Client: The target is a DUF6508 domain-containing protein from Neobacillus: MNYKKQIDYIPYFANDKTEFCKWISGYPNYDDRLGDFINSIYETDLLKKDYLDDINGKITDKDIIKAIPTSNFELLKSILTYYVRQERFCDGIWAMAAKEKVFLKILYRLREIVGQ

The starting binder is a nanobody: QVQLQESGGGLVQAGGSLTLSCAVSGLTRPAYGMGWFRQAPGKEREFVAAITWLEGYTYYTDSVKGRFTISRDNAKNTVFLQMNSLKPEDTAVYYCAASTQVGGSPRSVIAAMNYWGQGTQVTVSS

Here is the predicted structure of the unmutated complex.
């Protein structure tokens, strides 16, 4: 599987001036490119059905984020899946993951693992 | 020019069934949310059902739960509403709606609906 489409988002997530989300009437209005990034993940094999099995021992975002730089491919997929699917339960998670450099860290690690 | 083309409306007896269909054309991005709203005479337009592109999540207003089923064909940007056990109070103009705004929750997707069809009349006789 080729992940260049996802890895090419690194400059987008690295740009500190990017407005990833505007809150309109209490709901997130996401930047179009962020939405397209999320959709591109669904076109890959990066999402894991059983992702909670890999992260059940990590009870905070800080613990999950700390694991990214040393994660193997299976754990990295579980971490990515966690943030992609968490939006279902809490509006704004994708914006927070973008602003706090979580997606950026995941993409850096993905690039290291796959050599792209 | 985004166009939403509804079909499948009509006159049906109480207890009957109808399937509404809506095809979306002219989009340059995915329809991340699609759904149905309805407006009965003298009433405000109300949410009926929605479905998301990414996970296929569905959300229904309480009065149609168990009777209506929303589904979609992402390859054709088409949404369907199967309406069973129809009641006279389901009589309304039904509007297809879509959004290219990505949303994770059904409620945020519903709030983002910004493309609308012309509506199709559903009339349920007693």
């Amino acid at each position: 599987m080729n992940y260049k489409k996802q890895i090419d988002y690194i400059p987008y997530f690295a740009n500190d001036k990017t407005e990833f989300c505007k809150w309109i009437s209490g709901y997130p209005n996401y930047d179009d490119r962020l939405g397209d990034f999320i959709n591109s993940i669904y076109e890959t094999d990066l999402l894991k059905k059983d992702y909670l099995d890999d992260i059940n021992g990590k009870i905070t975002d800080k613990d999950i984020i700390k694991a990214i730089p040393t994660s193997n491919f299976e754990l990295l997929k579980s971490i990515l899946t966690y943030y992609v699917r968490q939006e279902r339960f809490c509006d704004g998670i994708w914006a927070m993951a973008a602003k706090e450099k979580v997606f950026l860290k995941i993409l850096y690690r993905l690039r290291e693992i796959v050599g792209q | 020019q985004v166009q939403l083309q509804e079909s499948g409306g009509g006159l049906v007896q109480a207890g009957g069934s109808l399937t509404l269909s809506c095809a979306v054309s002219g989009l340059t991005r995915p329809a991340y949310g699609m759904g149905w709203f309805r407006q009965a005479p003298g009433k405000e337009r109300e949410f009926v059902a929605a479905i998301t592109w990414l996970e296929g999540y569905t959300y229904y207003t309480d009065s149609v739960k168990g009777r209506f089923t929303i589904s979609r064909d992402n390859a054709k940007n088409t949404v369907f509403l199967q309406m069973n056990s129809l009641k006279p109070e389901d009589t309304a103009v039904y509007y297809c709606a879509a959004s290219t705004q990505v949303g994770g929750s059904p409620r945020s997707v519903i709030a983002a609906m910004n493309y609308w069809g012309q509506g199709t009349q559903v009339t349920v006789s007693s």

Where do they meet?

Consultant: The target offers a helical patch including D32, G35, D36, N39 and Y42, and another including R85, E87, R88 and W94. Strand residues Y27 to Y30 and loop residue D91 complete the site. Numbering is sequential along each chain, without an antibody scheme. All structures and effects here are computed, not measured.

Client: Take the start as the parent, the best design so far. What about Y to F at position 32, G to N at 104 and S to A at 105?

Consultant: Binder Y32 hydrogen-bonds to target D36 and rests against N39, G104 grazes target E87, R88 and W94, and S105 hydrogen-bonds to target D91. Predicted binding is far weaker, with no reliable pose. Removing hydroxyls that bond to acids may matter, but the swaps cannot be separated.

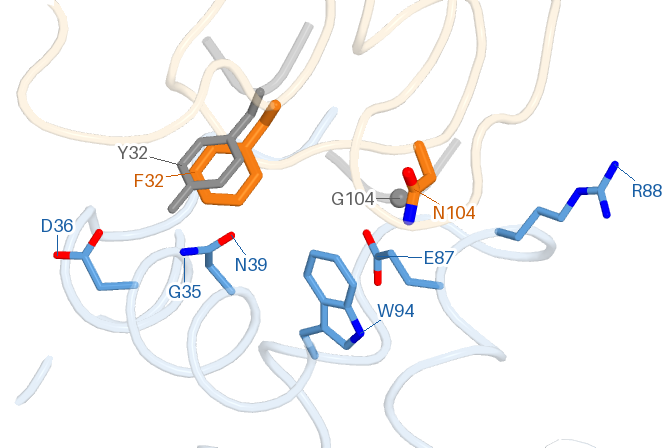
Y to F at position 32 and G to N at 104 near target D36, N39 and W94, with old side chains gray, new ones orange and target residues blue. Throughout, dashed lines are the polar contacts of just the one model drawn; only those that persist from model to model count as bonds in the text.

Client: And R to N at position 29, Y to D at 57 and G to K at 104?

Consultant: Binder R29 forms salt bridges with target D32 and D36, Y57 lies against target R88 and hydrogen-bonds to it, and G104 makes only light contact. This is a much poorer predicted binder. It cannot be placed confidently, though losing the salt bridges is a plausible cost.

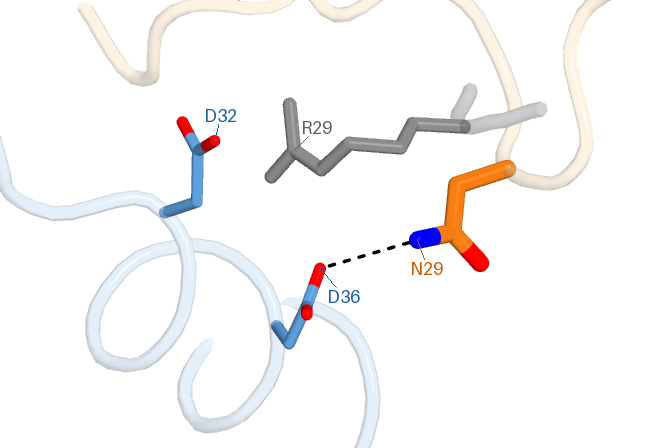
R to N at position 29, beside target D32 and D36.

Client: What of Y to Q at position 57, G to D at 103 and G to Q at 104?

Consultant: Binder Y57 engages target R88, and both glycines skim target W94. Predicted binding is about the same, so the parent stays. Q57 keeps a hydrogen bond to target R88, D103 brushes target P28, and Q104 settles against target E87, R88 and W94. Binder E55 gains a salt bridge to R88. There appears to be room for a side chain at 104.

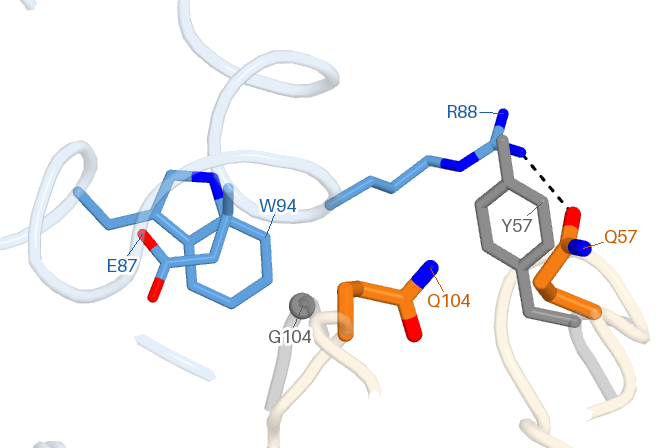
G to Q at position 104 and Y to Q at 57, with target E87, R88 and W94.

Client: How about R to Y at position 29, Y to R at 57 and G to N at 103?

Consultant: In the parent, R29 pairs with target D32 and D36, Y57 bonds to target R88, and G103 grazes target W94. The variant's predicted binding is weaker. Y29 finds no lasting partner, and R57 puts positive charge beside target R88, either of which could hurt. Binder Y32 and W53 also lose hydrogen bonds, although N103 gains one to the backbone of target P28.

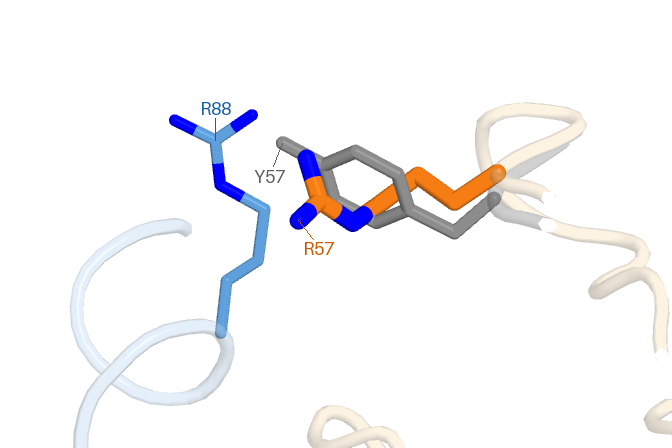
Y to R at position 57, next to target R88.

Client: What happens with W to D at position 53 and G to Q at 104?

Consultant: Binder W53 hydrogen-bonds to target N39, while G104 hardly reaches target E87, R88 and W94. The pair makes a poorer predicted binder. Q104 again fits against those residues, but D53 scarcely meets N39. Since Q104 also appears in a neutral variant, the lost bond is the likelier cause.

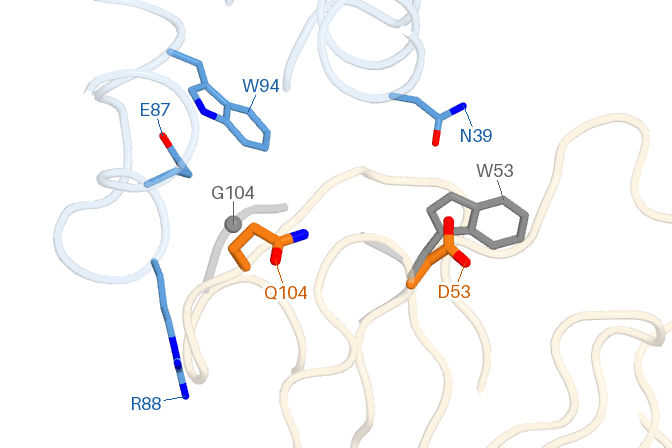
W to D at position 53 and G to Q at 104, with target N39, E87, R88 and W94.

Client: And G to S at position 103 alone?

Consultant: The glycine lightly touches target W94. Predicted binding is essentially unchanged, and the swap is not kept. Serine touches W94 just as lightly, while hydrogen bonds elsewhere rearrange with no apparent net benefit.

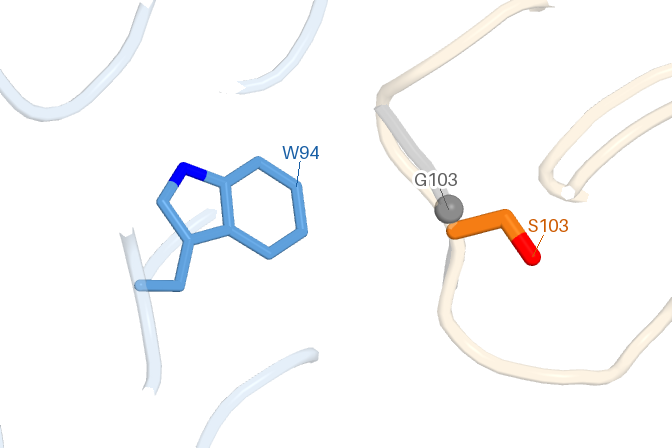
G to S at position 103, near target W94.

Client: What about W to K at position 53 with G to D at 104?

Consultant: Binder W53 bonds to target N39, and G104 skims target E87, R88 and W94. Predicted binding is stronger, and this becomes the parent. K53 keeps the N39 bond and D104 packs against all three residues, though binder Y32 and Y57 lose hydrogen bonds. Lysine, like tryptophan and unlike aspartate, donates hydrogen bonds, so the pair may work by retaining a donor while filling space.

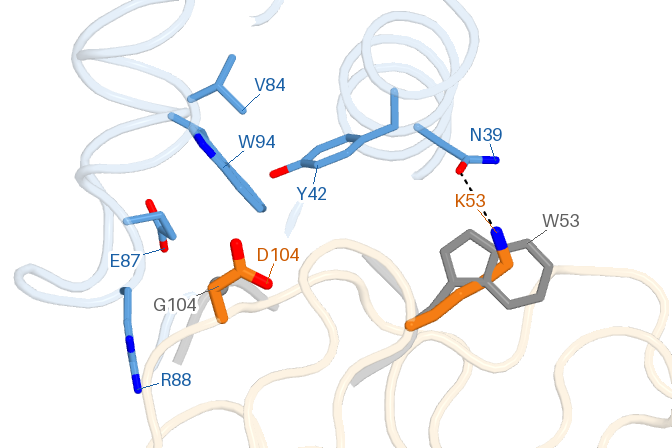
W to K at position 53 and G to D at 104, among target N39, E87, R88 and W94.

Client: From there, E to D at position 55 and G to P at 103?

Consultant: Binder E55 hydrogen-bonds to target Y42 and forms a salt bridge with R85, while G103 brushes target W94. Predicted binding is much weaker, and no dependable pose emerges. Proline may distort CDR3, or the shorter acid may sit badly, but there are no contacts to judge from.

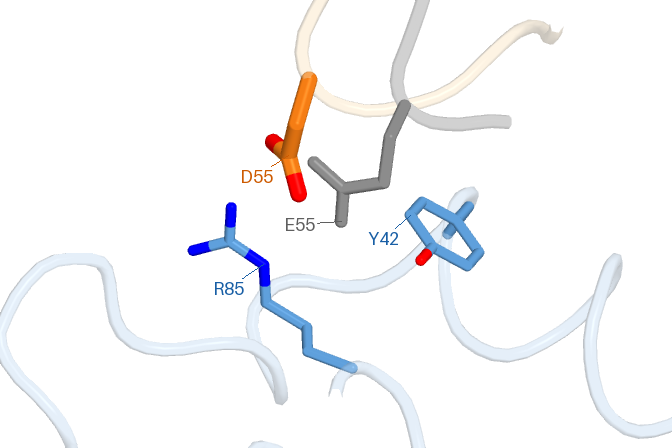
E to D at position 55, overlaid on the parent's pose, with target Y42 and R85.

Client: And D to P at position 104 with S to A at 105?

Consultant: Binder D104 sits against target E87, R88 and W94, and S105 touches target R88 and hydrogen-bonds to D91. The result is a far poorer predicted binder. P104 keeps the packing, but A105 cannot bond to D91, and binder S108 loses its D91 bond too. Releasing that acid probably hurts, and proline's rigidity may contribute.

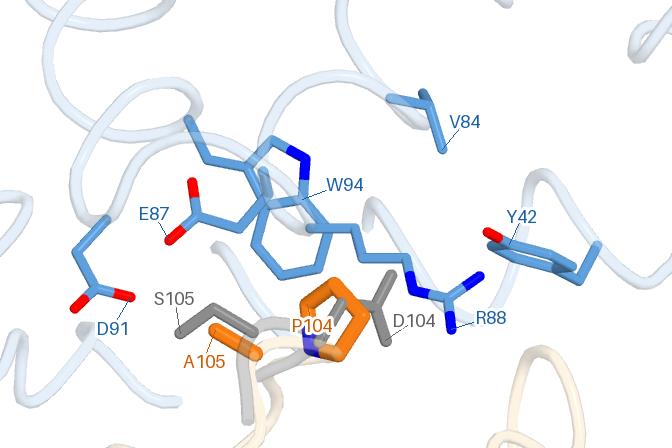
D to P at position 104 and S to A at 105, with target E87, R88, D91 and W94.

Client: What do Y to W at position 32 and S to I at 105 do?

Consultant: Binder Y32 leans on target N39, and S105 bonds to target D91. Predicted binding comes out weaker. W32 spreads over target G35, N39 and W94, while I105 meets target E87 and D91 without a hydrogen bond. Binder D104 loses its packing against E87 and R88, suggesting that the added bulk displaces useful contacts.

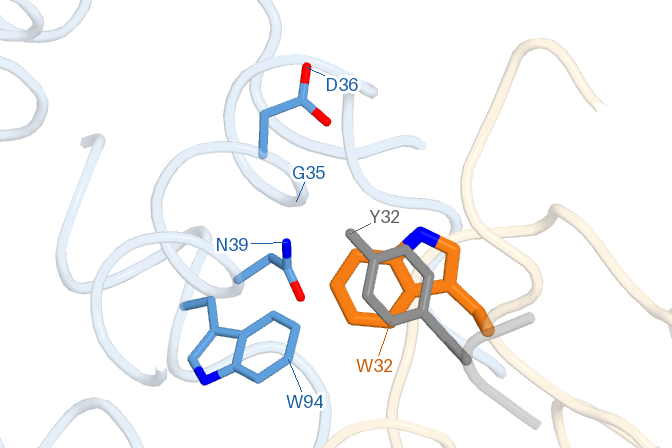
Y to W at position 32, with target G35, D36, N39 and W94.

Client: How about Y to L at position 32, V to Y at 102 and S to W at 108?

Consultant: Binder Y32 contacts target N39, V102 nestles among target Y30, G35 and W94, and S108 hydrogen-bonds to target D91. Together they give far weaker predicted binding and no trustworthy pose. The large rings may simply not fit where small residues sit.

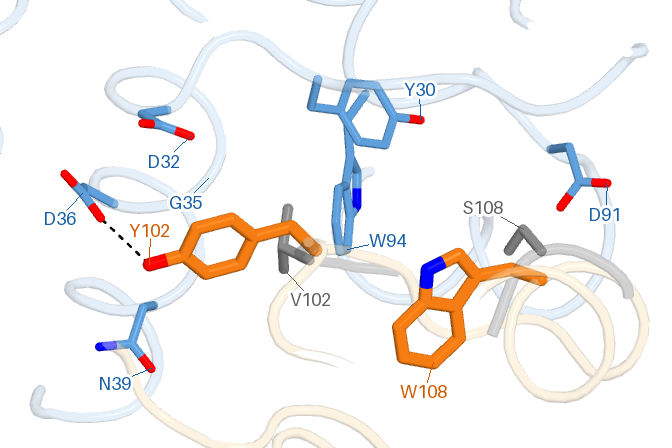
V to Y at position 102 and S to W at 108, with target Y30, G35, D91 and W94.

Client: And L to Q at position 54 with Y to E at 57?

Consultant: Binder L54 lies against target N39 and Y42, and Y57 against target R88. This variant is a much poorer predicted binder, with its placement uncertain. An acid near R88 looks attractive, but losing nonpolar and aromatic packing may outweigh any charge pairing.

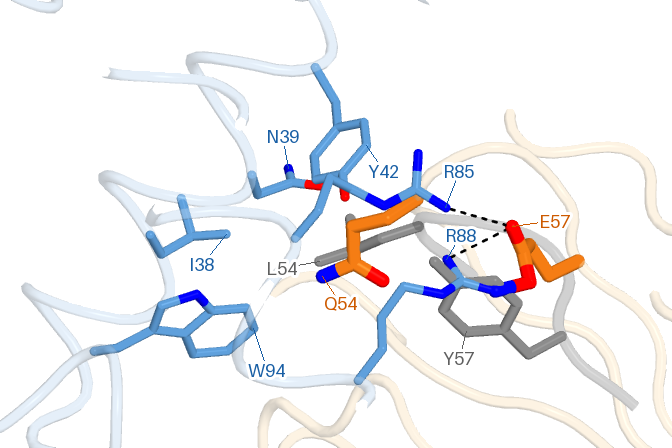
L to Q at position 54 and Y to E at 57, with target N39, Y42 and R88.

Client: What about E to G at position 55 by itself?

Consultant: The glutamate packs against target Y42 and R85, with a hydrogen bond to the first and a salt bridge to the second. Removing it gives a better predicted binder, the new parent. G55 only grazes Y42, but binder L54 now reaches target I38. Glycine's small size or flexibility may let CDR2 seat that leucine better, outweighing the lost polar contacts.

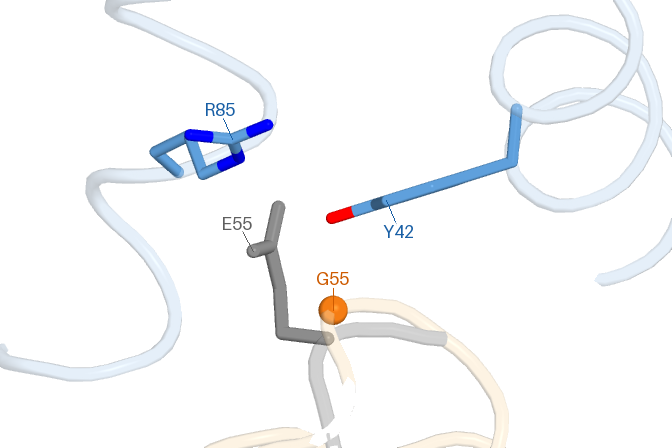
E to G at position 55, beside target Y42 and R85.

Client: And L to Y at position 54?

Consultant: The leucine rests on target I38, N39 and Y42. Predicted binding becomes far weaker. Tyrosine adds a hydrogen bond to target E43 but leaves I38, and binder K53 and Y59 lose their bonds to target N39 and R88, respectively. The ring seems to unseat the loop from a spot suited to leucine's shape.

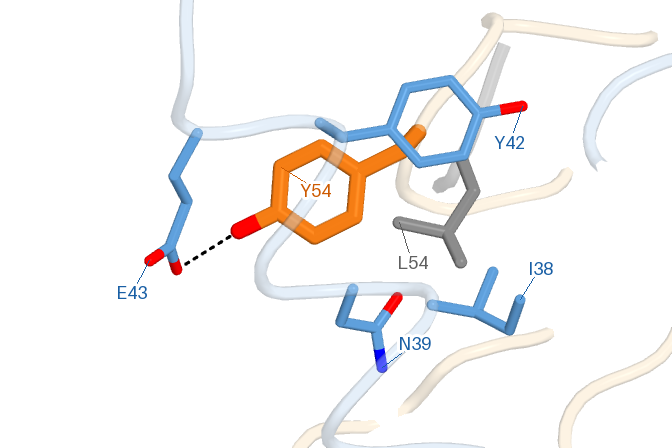
L to Y at position 54, with target I38, N39, Y42 and E43.

Client: What of A to I at position 31, V to P at 102 and D to L at 104?

Consultant: Binder A31 has no consistent partner, V102 touches target Y30, G35 and W94, and D104 touches target E87, R88 and W94. Predicted binding is stronger, so all three swaps carry forward. P102 and L104 keep those neighbours, and I31 still lacks a partner. Binder Y32 gains a bond to the backbone of target G35, while L54 leaves target I38. Proline may steady CDR3, and leucine may suit the W94 ring, but no single swap can take the credit.

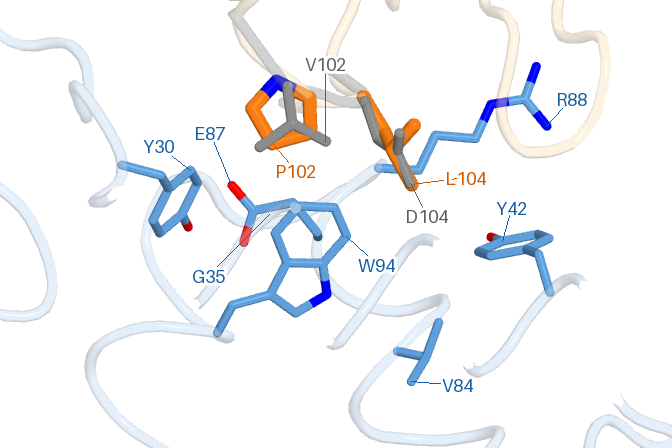
D to L at position 104 and V to P at 102, with target Y30, G35, E87, R88 and W94.

Client: How about L to T at position 54 and S to I at 108?

Consultant: Binder L54 contacts target N39 and Y42, and S108 bonds to target D91. Much weaker predicted binding follows, without a credible pose. Threonine probably offers less packing, and isoleucine has no hydroxyl for D91.

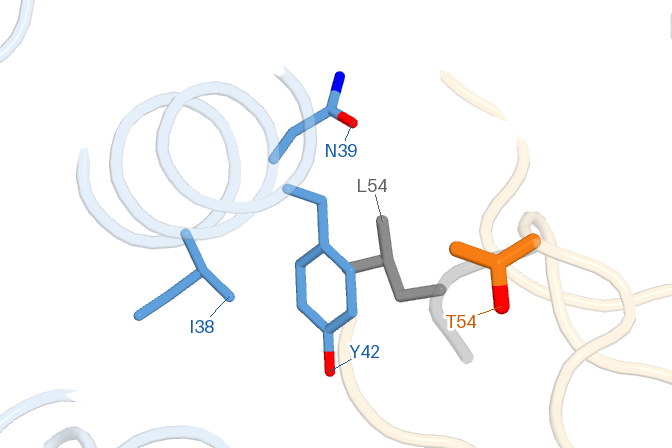
L to T at position 54, overlaid on the parent's pose, with target I38, N39 and Y42.

Client: And Y to L at position 32, L to Q at 54 and G to L at 55?

Consultant: Binder Y32 bonds to the backbone of target G35 and touches N39, L54 meets target N39 and Y42, and G55 skims Y42. This is a far poorer predicted binder with no reliable placement. Disturbing several contacts around N39 and Y42 is a possible cause.

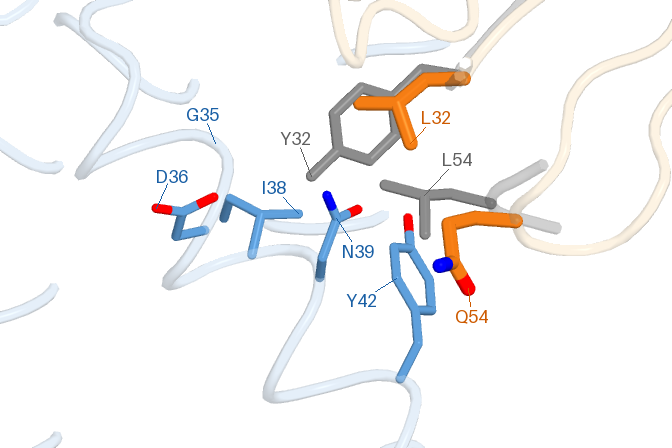
L to Q at position 54 and Y to L at 32, with target G35, N39 and Y42.

Client: Which design is best overall?

Consultant: It carries A to I at position 31, W to K at 53, E to G at 55, V to P at 102 and G to L at 104. Its predicted binding is far stronger than the start's, and its interface is modelled with confidence.

Its sequence is: QVQLQESGGGLVQAGGSLTLSCAVSGLTRPIYGMGWFRQAPGKEREFVAAITKLGGYTYYTDSVKGRFTISRDNAKNTVFLQMNSLKPEDTAVYYCAASTQPGLSPRSVIAAMNYWGQGTQVTVSS

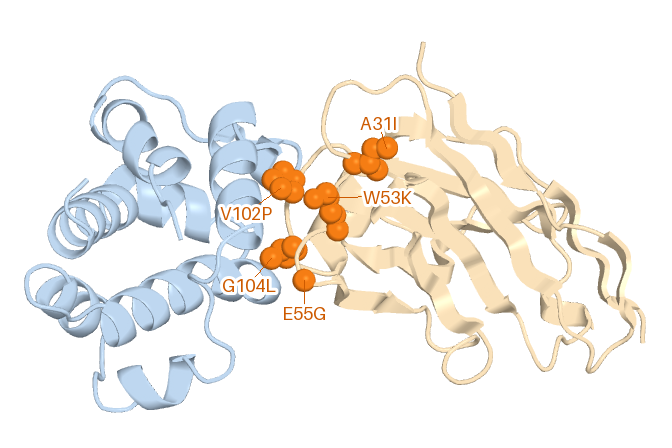
The final complex, with the target pale blue, the binder pale orange and side chains differing from the start as orange spheres.

Client: So what does this target want from a binder?

Consultant: In CDR1, the predictions favor a positive R29 facing target D32 and D36, and Y32 beside target G35 and N39. In CDR2, they favor a hydrogen-bond donor at 53 for target N39, leucine at 54 against target N39 and Y42, and glycine at 55, with Y57 and Y59 meeting target R88.

In CDR3, they favor a compact nonpolar residue at 102 and a side chain such as leucine at 104, both against target W94, plus serines at 105 and 108 for target D91. Binder Q101 holds target N29 and Y30, while binder R107 and A111 rest on target Y27.

They disfavor replacing binder L54 or R29, an acid at 53, positive charge at 57, proline at 103, a large ring at 102 and losing either serine hydroxyl. The evidence is most direct at 54 and 55, where single swaps change the outcome; the other preferences are inferred from combined swaps or retained contacts.